Scientist: The target is a carrier domain-containing protein from Erwiniaceae: MPQQSRTYLQSAIISAVSKVKSLSITGIATESDLVYDLNMDSLELQEMVIMLEEDYGITIQDQDLVEVRTISQLIERWYQRRGMMLSSVE

The starting nanobody, numbered sequentially like the target, is: QVQLVESGGGLVQAGGSLRLSCAASGSIFSMNLIGWYRQAPGKQRELVAAIDPTGWADYADSVKGRFTLSRDNAKNTVYLQMNSLKPEDTAVYYCNVLPDEEYWGQGTQVTVSS

Predicted complex (target, then binder):
Amino acid sequence: MPQQSRTYLQSAIISAVSKVKSLSITGIATESDLVYDLNMDSLELQEMVIMLEEDYGITIQDQDLVEVRTISQLIERWYQRRGMMLSSVE
Amino acid sequence: QVQLVESGGGLVQAGGSLRLSCAASGSIFSMNLIGWYRQAPGKQRELVAAIDPTGWADYADSVKGRFTLSRDNAKNTVYLQMNSLKPEDTAVYYCNVLPDEEYWGQGTQVTVSS
């Protein structure tokens, strides 16, 4: 499903962070630290999670956020929970 | 493989309007943030506006209120409606995916005469 692909998830998270923080999309890298680089607090992270579910159809559970720092890590954790192994073929 | 193709540029008087089109493959269109960039002679390419798969769009301050992005899901096309054009909007306009902007098409020239 397009809504569950890595690329769609990445696009959705970048949009959600941009909306929550009022940051330009160009200021959000997948390797940016959500807390230390992007200054998201726990309430903002919760707002991001709600937005992802309601606007993008992506369900993030509390366990997906444990020890996550970056958008890339969130994507990886999300796929691990769903029993999917993300392939990094280069 | 499928690339992003820009069209719709032209010559217009200040205050006029143009609509640019960015045609993409279905997978690129449905999964990516797609942005419009512009490059004036002797200047760096800059992001003008971007739209996500749901239709949410973000705009550079210089064009906010004058430019509008939209999507046509049936045609896999992003449109940039440019109103109240100014001579400083003169540039070659490109569309591309974000954040991975490795490929650039030929672009489409927009020229705004005073």
């Amino acid at each position: 499903m397009p809504q569950q692909s890595r690329t769609y998830l990445q696009s959705a998270i970048i949009s959600a962070v941009s909306k929550v923080k009022s940051l330009s999309i160009t200021g959000i890298a997948t390797e940016s630290d959500l807390v230390y680089d992007l200054n998201m607090d726990s309430l903002e992270l919760q707002e991001m999670v709600i937005m992802l579910e309601e606007d993008y159809g992506i369900t993030i559970q509390d366990q997906d956020l444990v020890e996550v720092r970056t958008i890339s890590q969130l994507i990886e954790r999300w796929y691990q929970r769903r029993g999917m192994m993300l392939s990094s073929v280069e | 493989q499928v690339q992003l193709v820009e069209s719709g540029g032209g010559l217009v008087q200040a205050g006029g309007s143009l609509r640019l089109s960015c045609a993409a493959s279905g997978s690129i269109f449905s999964m990516n943030l797609i942005g419009w960039y512009r490059q004036a002679p002797g200047k760096q390419r800059e992001l003008v506006a971007a739209i996500d798969p749901t239709g949410w769009a973000d705009y550079a301050d210089s064009v906010k209120g004058r430019f509008t992005l939209s999507r046509d899901n049936a045609k896999n096309t992003v449109y940039l409606q440019m109103n109240s054009l100014k001579p400083e909007d003169t540039a070659v306009y490109y569309c591309n995916v974000l954040p991975d902007e490795e490929y650039w098409g030929q672009g489409t020239q927009v020229t705004v005469s005073s």

Colleague: All structures and outcomes here are computed predictions, not measurements.

Scientist: Does mutating the binder with M31E, I34V and A57T favour or disfavour binding?

Colleague: It strongly favours predicted binding, so all three mutations carry forward. In CDR1, M31 lies against target P2, S5 and T7. E31 instead hydrogen-bonds to S5 and touches T7 and Y8, keeping the backbone bond to target S11. Its carboxylate plausibly suits the serine hydroxyl, but V34 and T57 could help indirectly, though neither position steadily touches the target.

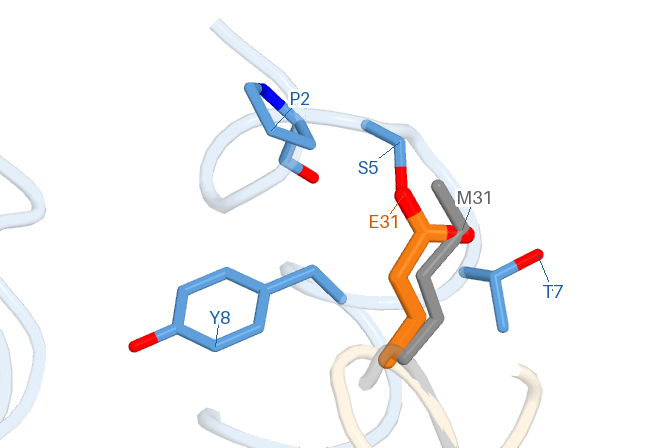
M31E beside target P2, S5, T7 and Y8, with the old side chain gray, the new one orange and target residues blue. Throughout, dashed lines are the polar contacts of just the one model drawn; a bond that most other predictions lack is treated as absent in the text.

Scientist: Were the binder to carry D52N and L98Y, how would it fare?

Colleague: Likely far worse than the best design so far. In CDR2, N52 keeps hydrogen bonds to target S15 and Y56 but no longer packs against S15. In CDR3, Y98 adds bonds to the backbone of target I25 and I28. However, binder E31 and L33 lose their hydrogen bonds to the target, suggesting a shift that costs CDR1 its hold.

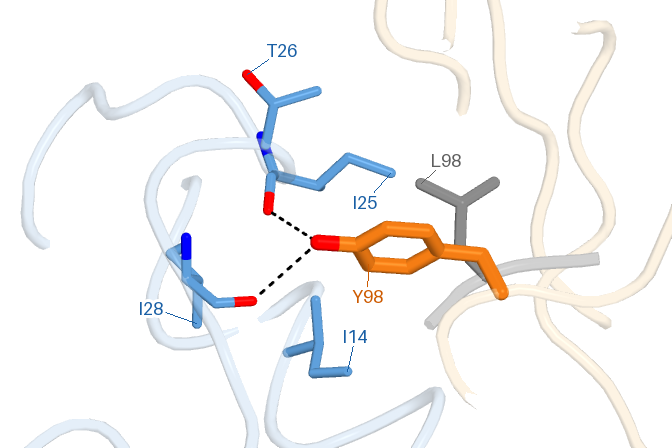
L98Y with target I14, I25, T26 and I28.

Scientist: Are E31F and T54N likely to reinforce the interaction?

Colleague: No, they likely undermine it severely, and the binder cannot be placed reliably. Phenylalanine cannot reproduce E31's side-chain bond to target S5, and asparagine may sit less well than T54 against target Y56. Either could be responsible.

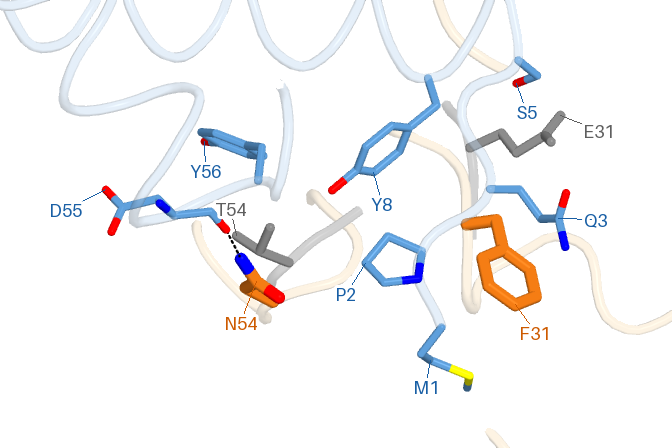
E31F and T54N with target residues including S5, Y8, D55 and Y56.

Scientist: Do S30G and D52N favour binding?

Colleague: They are predicted to disfavour it strongly, leaving the binding arrangement uncertain. Binder S30 only grazes target Y8, whereas D52 hydrogen-bonds to target S15 and Y56. With D52N again in a poor mutant, I suspect those hydroxyls prefer a charged acceptor, although glycine could also loosen CDR1.

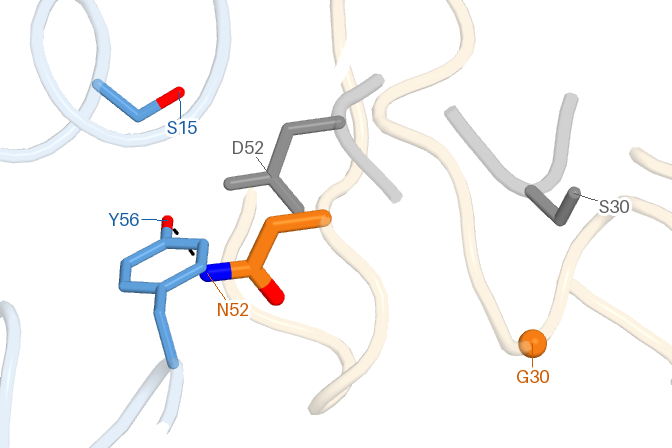
D52N and S30G with target S15 and Y56.

Scientist: How would a mutant with T54I, L98V and P99T compare?

Colleague: It would likely be much worse. I54 still touches target Y56, but the shorter V98 loses L98's contact with target I25. P99 rests on target Q10 and I14; T99 keeps Q10 and leaves I14 for a hydrogen bond to target T7, which binder E31 stops touching. That bond may be poor compensation for uncovering the isoleucines.

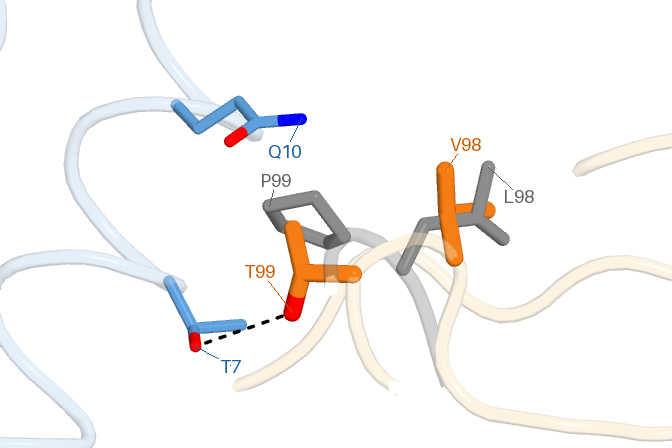
P99T and L98V near target T7 and Q10, with the old binder laid onto the new pose.

Scientist: Would E31F, P53S and T54N strengthen the interaction?

Colleague: No, they are expected to weaken it greatly, and no dependable complex emerges. This repeats the E31F and T54N pair while removing the proline ring that rests against target Y8 and S11. Serine offers no rescue, and its own effect is hidden.

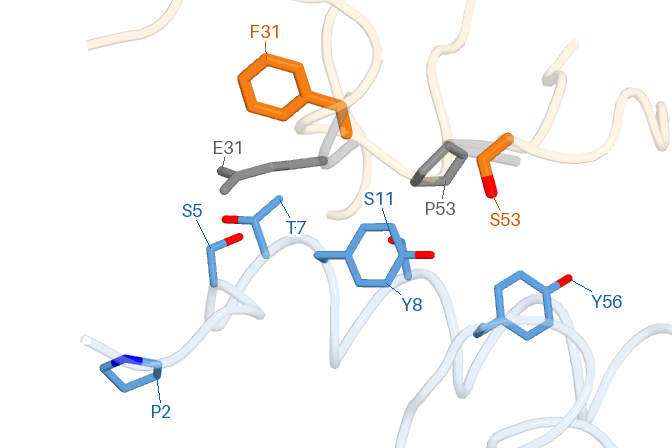
E31F and P53S with target residues including S5, Y8 and S11.

Scientist: Do L33T and P99H help or hinder binding?

Colleague: They hinder it in the prediction. T33 keeps the backbone bond to target S11 but loses leucine's packing against S11, I14 and I25. H99 stays on target I14, leaves Q10 and bonds to the backbone of I25 and I28. Binder D52 also loses its packing on target S15. Threonine may be too small and polar for this hydrophobic patch.

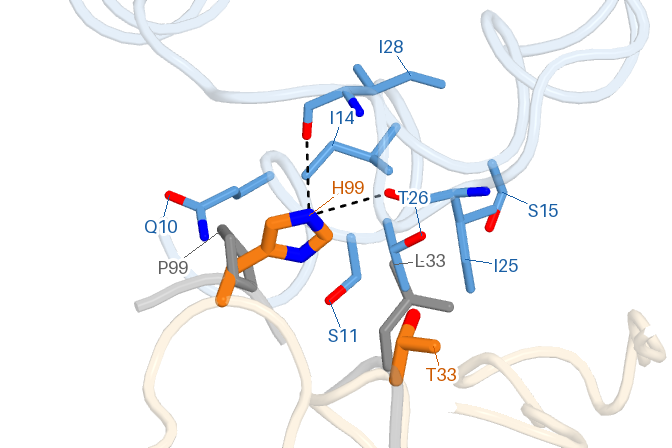
P99H and L33T with target residues including Q10, I14, I25 and I28.

Scientist: How would the binder fare with N32G, D52F and P53N?

Colleague: Likely far worse, with no trustworthy placement. Binder N32 only brushes target T7 and S11, but phenylalanine cannot make D52's bonds to target S15 and Y56, and P53N removes the ring against target Y8. Adding glycine and removing proline might also make both loops floppier.

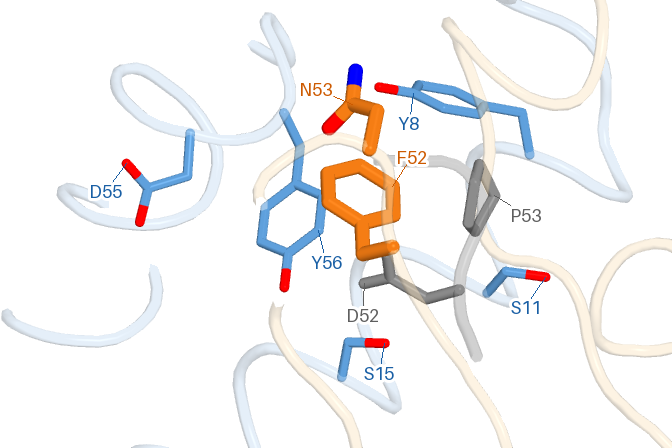
D52F and P53N with target Y8, S11, S15, D55 and Y56.

Scientist: Is the interaction reinforced by E31K, P53N and W56R?

Colleague: No, it is likely badly undermined, and the new contacts cannot be trusted. Besides losing P53, the binder reverses its charge near target S5 and gives up the tryptophan spanning target S15, K19 and I25. Arginine might be repelled by K19, but the effects cannot be separated.

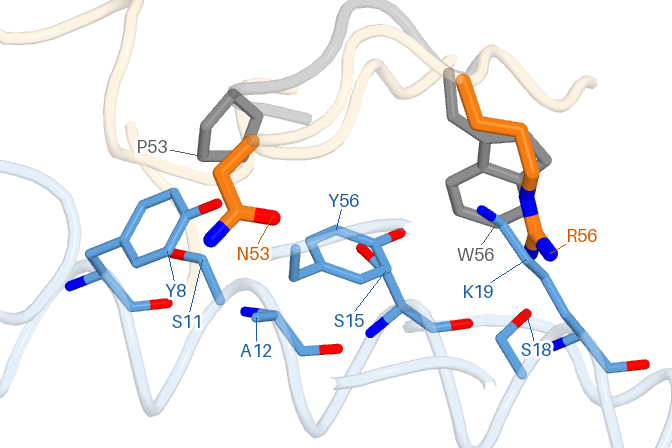
W56R and P53N near target Y8, S11, S15 and K19, with the mutant laid onto the earlier design's pose.

Scientist: Do N32H and L98F favour or disfavour binding?

Colleague: They favour predicted binding, and both join the best design so far. H32 settles against target T7, which N32 hardly reaches. L98 touches only target I25, while F98 covers I14, I25 and T26. The broad ring plausibly buries more nonpolar surface, though histidine may share the credit.

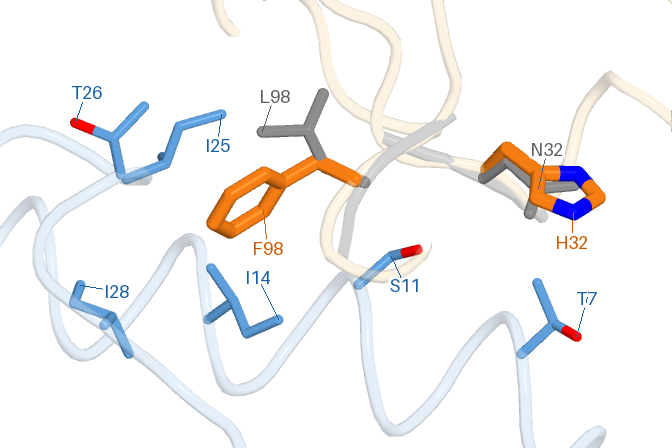
L98F and N32H with target residues including T7, I14, I25 and T26.

Scientist: Were that design to carry L33F and F98Y, how would it do?

Colleague: Likely on par, so L33 and F98 stay. F33 retains leucine's contacts and adds target S15. Y98 bonds to the backbone of target I25 and still touches I25 and T26, but leaves I14. Binder D58 gains target I25, while binder P99 loses target Q10. The gains and losses seem to cancel.

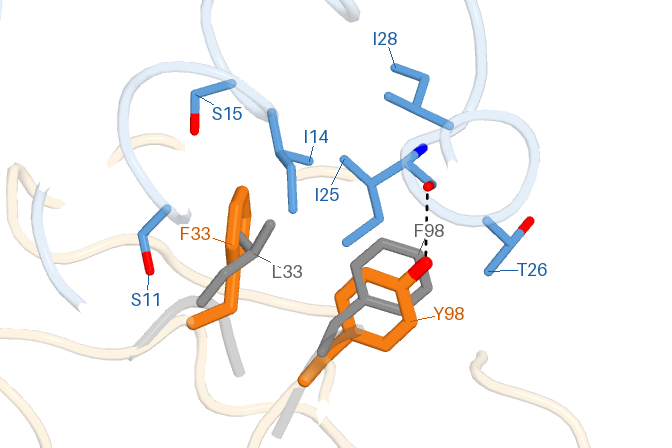
L33F and F98Y with target residues including I14, S15, I25 and T26.

Scientist: Are D52G, W56N and F98N likely to tighten the interaction?

Colleague: No, they likely weaken it sharply, leaving no clear binding mode. Glycine removes the carboxylate that bonds to target S15 and Y56, and small polar amides replace the aromatic rings around target I25. Polar and hydrophobic anchors probably go together here.

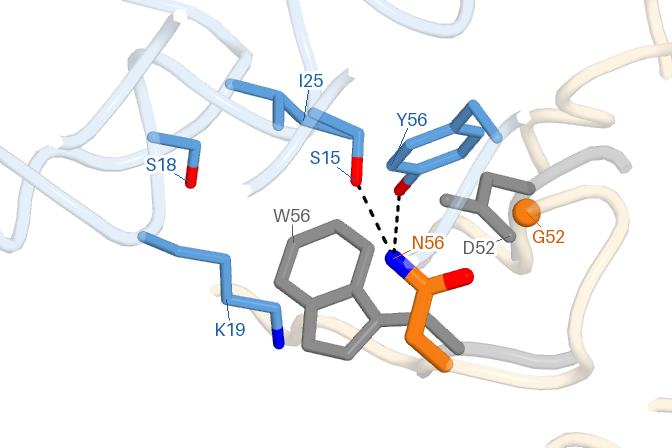
W56N and D52G with target S15, S18, K19, I25 and Y56.

Scientist: What do P53T and P99K do for binding?

Colleague: They are predicted to disfavour it heavily. T53 keeps target Y8 but loses S11. K99 merely skims target Q10 and I28, where proline sits against Q10 and I14. Binder E31 also loses target S5, T7 and Y8, so the rigid prolines may help seat the wider interface.

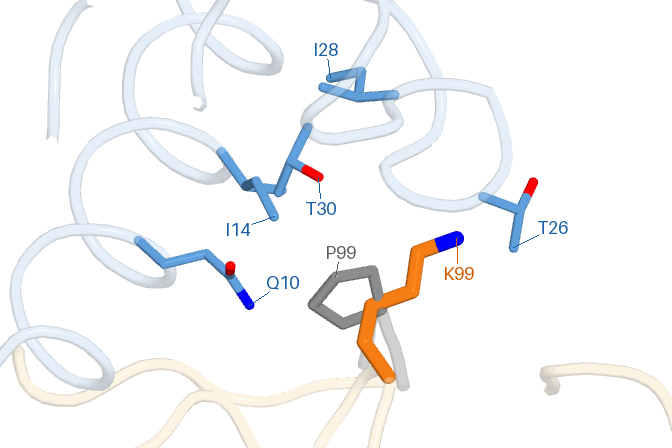
P99K with target Q10, I14, T26, I28 and T30.

Scientist: How would E31D, L33D and F98Y compare with the best design so far?

Colleague: Likely far worse, without a reliable bound structure. Since F98Y is tolerated alongside L33F, suspicion falls on the aspartates. D33 would put a charge against target I14 and I25, and D31 may be too short to reach target S5.

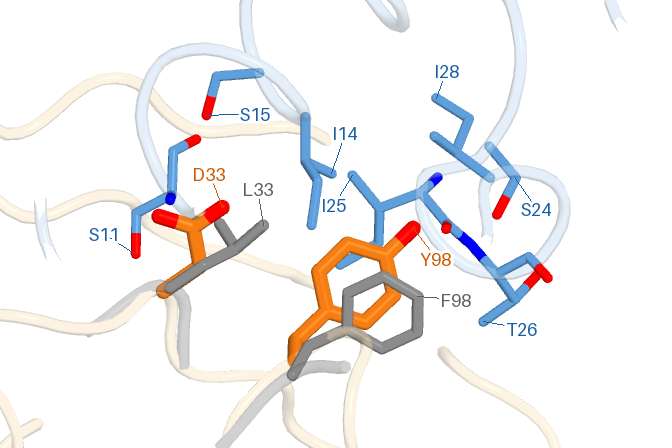
L33D and F98Y near target S11, I14, I25 and T26, with the mutant laid onto the earlier design's pose.

Scientist: Would P53S and W56Y reinforce the interaction?

Colleague: No, they would likely undermine it. S53 scarcely meets target Y8 and loses S11. The binder's new Y56 keeps target S15 and K19 and hydrogen-bonds to S18, but leaves I25. Binder D58 picks up target I25 and a bond to S24. These additions apparently fail to replace the proline and tryptophan packing.

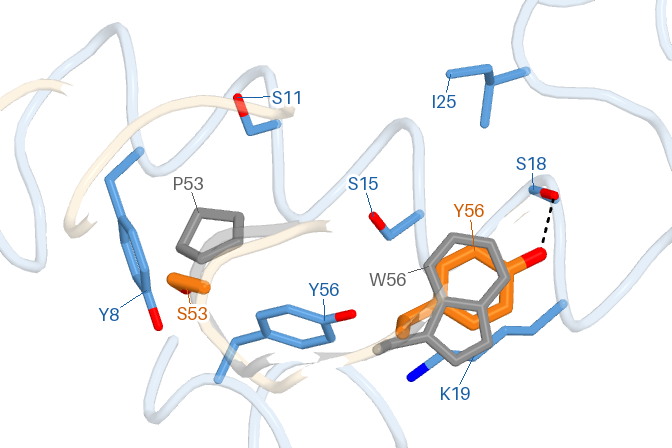
W56Y and P53S with target residues including Y8, S18, K19 and I25.

Scientist: Do T54Y and D58S favour binding?

Colleague: They are expected to disfavour it. Y54 reaches target D55 as well as Y56, and S58 gives up D58's faint contact with target S18 and L23. Binder D52 gains packing on target Y56, but binder W56 loses target S15 and I25. Either mutation might unsettle that nearby tryptophan.

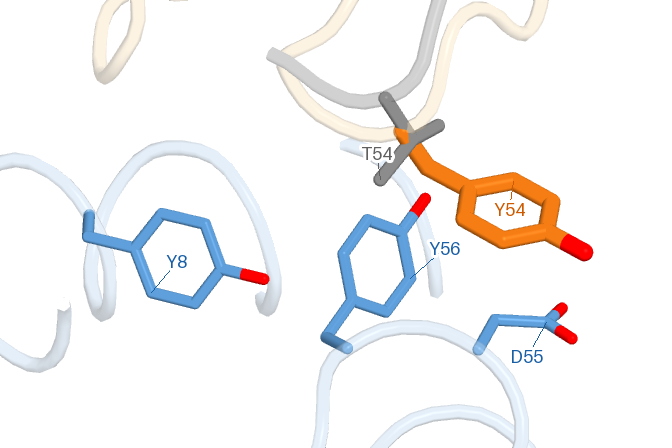
T54Y with target Y8, D55 and Y56.

Scientist: Which design is best overall?

Colleague: The one carrying M31E, N32H, I34V, A57T and L98F. It is predicted to bind far better than the start, with a confidently modelled interface: QVQLVESGGGLVQAGGSLRLSCAASGSIFSEHLVGWYRQAPGKQRELVAAIDPTGWTDYADSVKGRFTLSRDNAKNTVYLQMNSLKPEDTAVYYCNVFPDEEYWGQGTQVTVSS

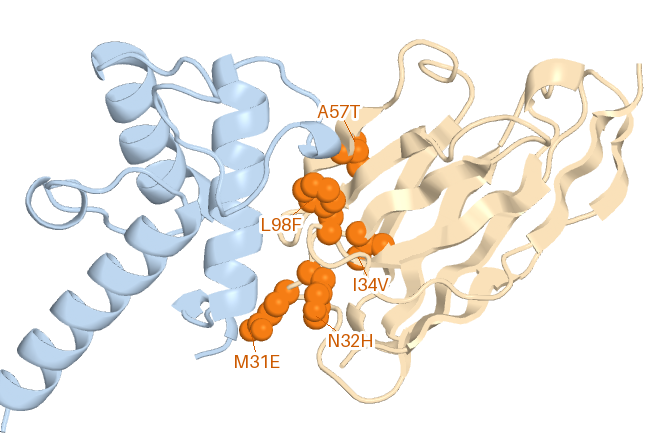
The final complex, with the target pale blue, the binder pale orange and side chains that differ from the start as orange spheres.

Scientist: What does this target want from a binder?

Colleague: The predictions favour hydrophobic cover over target I14 and I25, with hydrogen bonds to nearby hydroxyls. The mutations come in groups, so each position's preference is an inference. Binder L33, W56, F98 and P99 supply the cover, supported by L47 and A50. That suggests a large nonpolar side chain at 33, tryptophan at 56, an aromatic ring at 98 and proline at 99.

Around that patch, they favour binder E31 bonding to target S5, and binder D52 bonding to target S15 and Y56. Backbone bonds link binder positions 31 and 33 to target S11, while binder H32, P53 and T54 rest against target T7, Y8 and Y56, respectively.

They argue against small polar or charged residues on the isoleucine patch, replacing either proline, and removing the carboxylates at 31 and 52. Mutants that gain hydrogen bonds while giving up this packing generally fare worse in the predictions.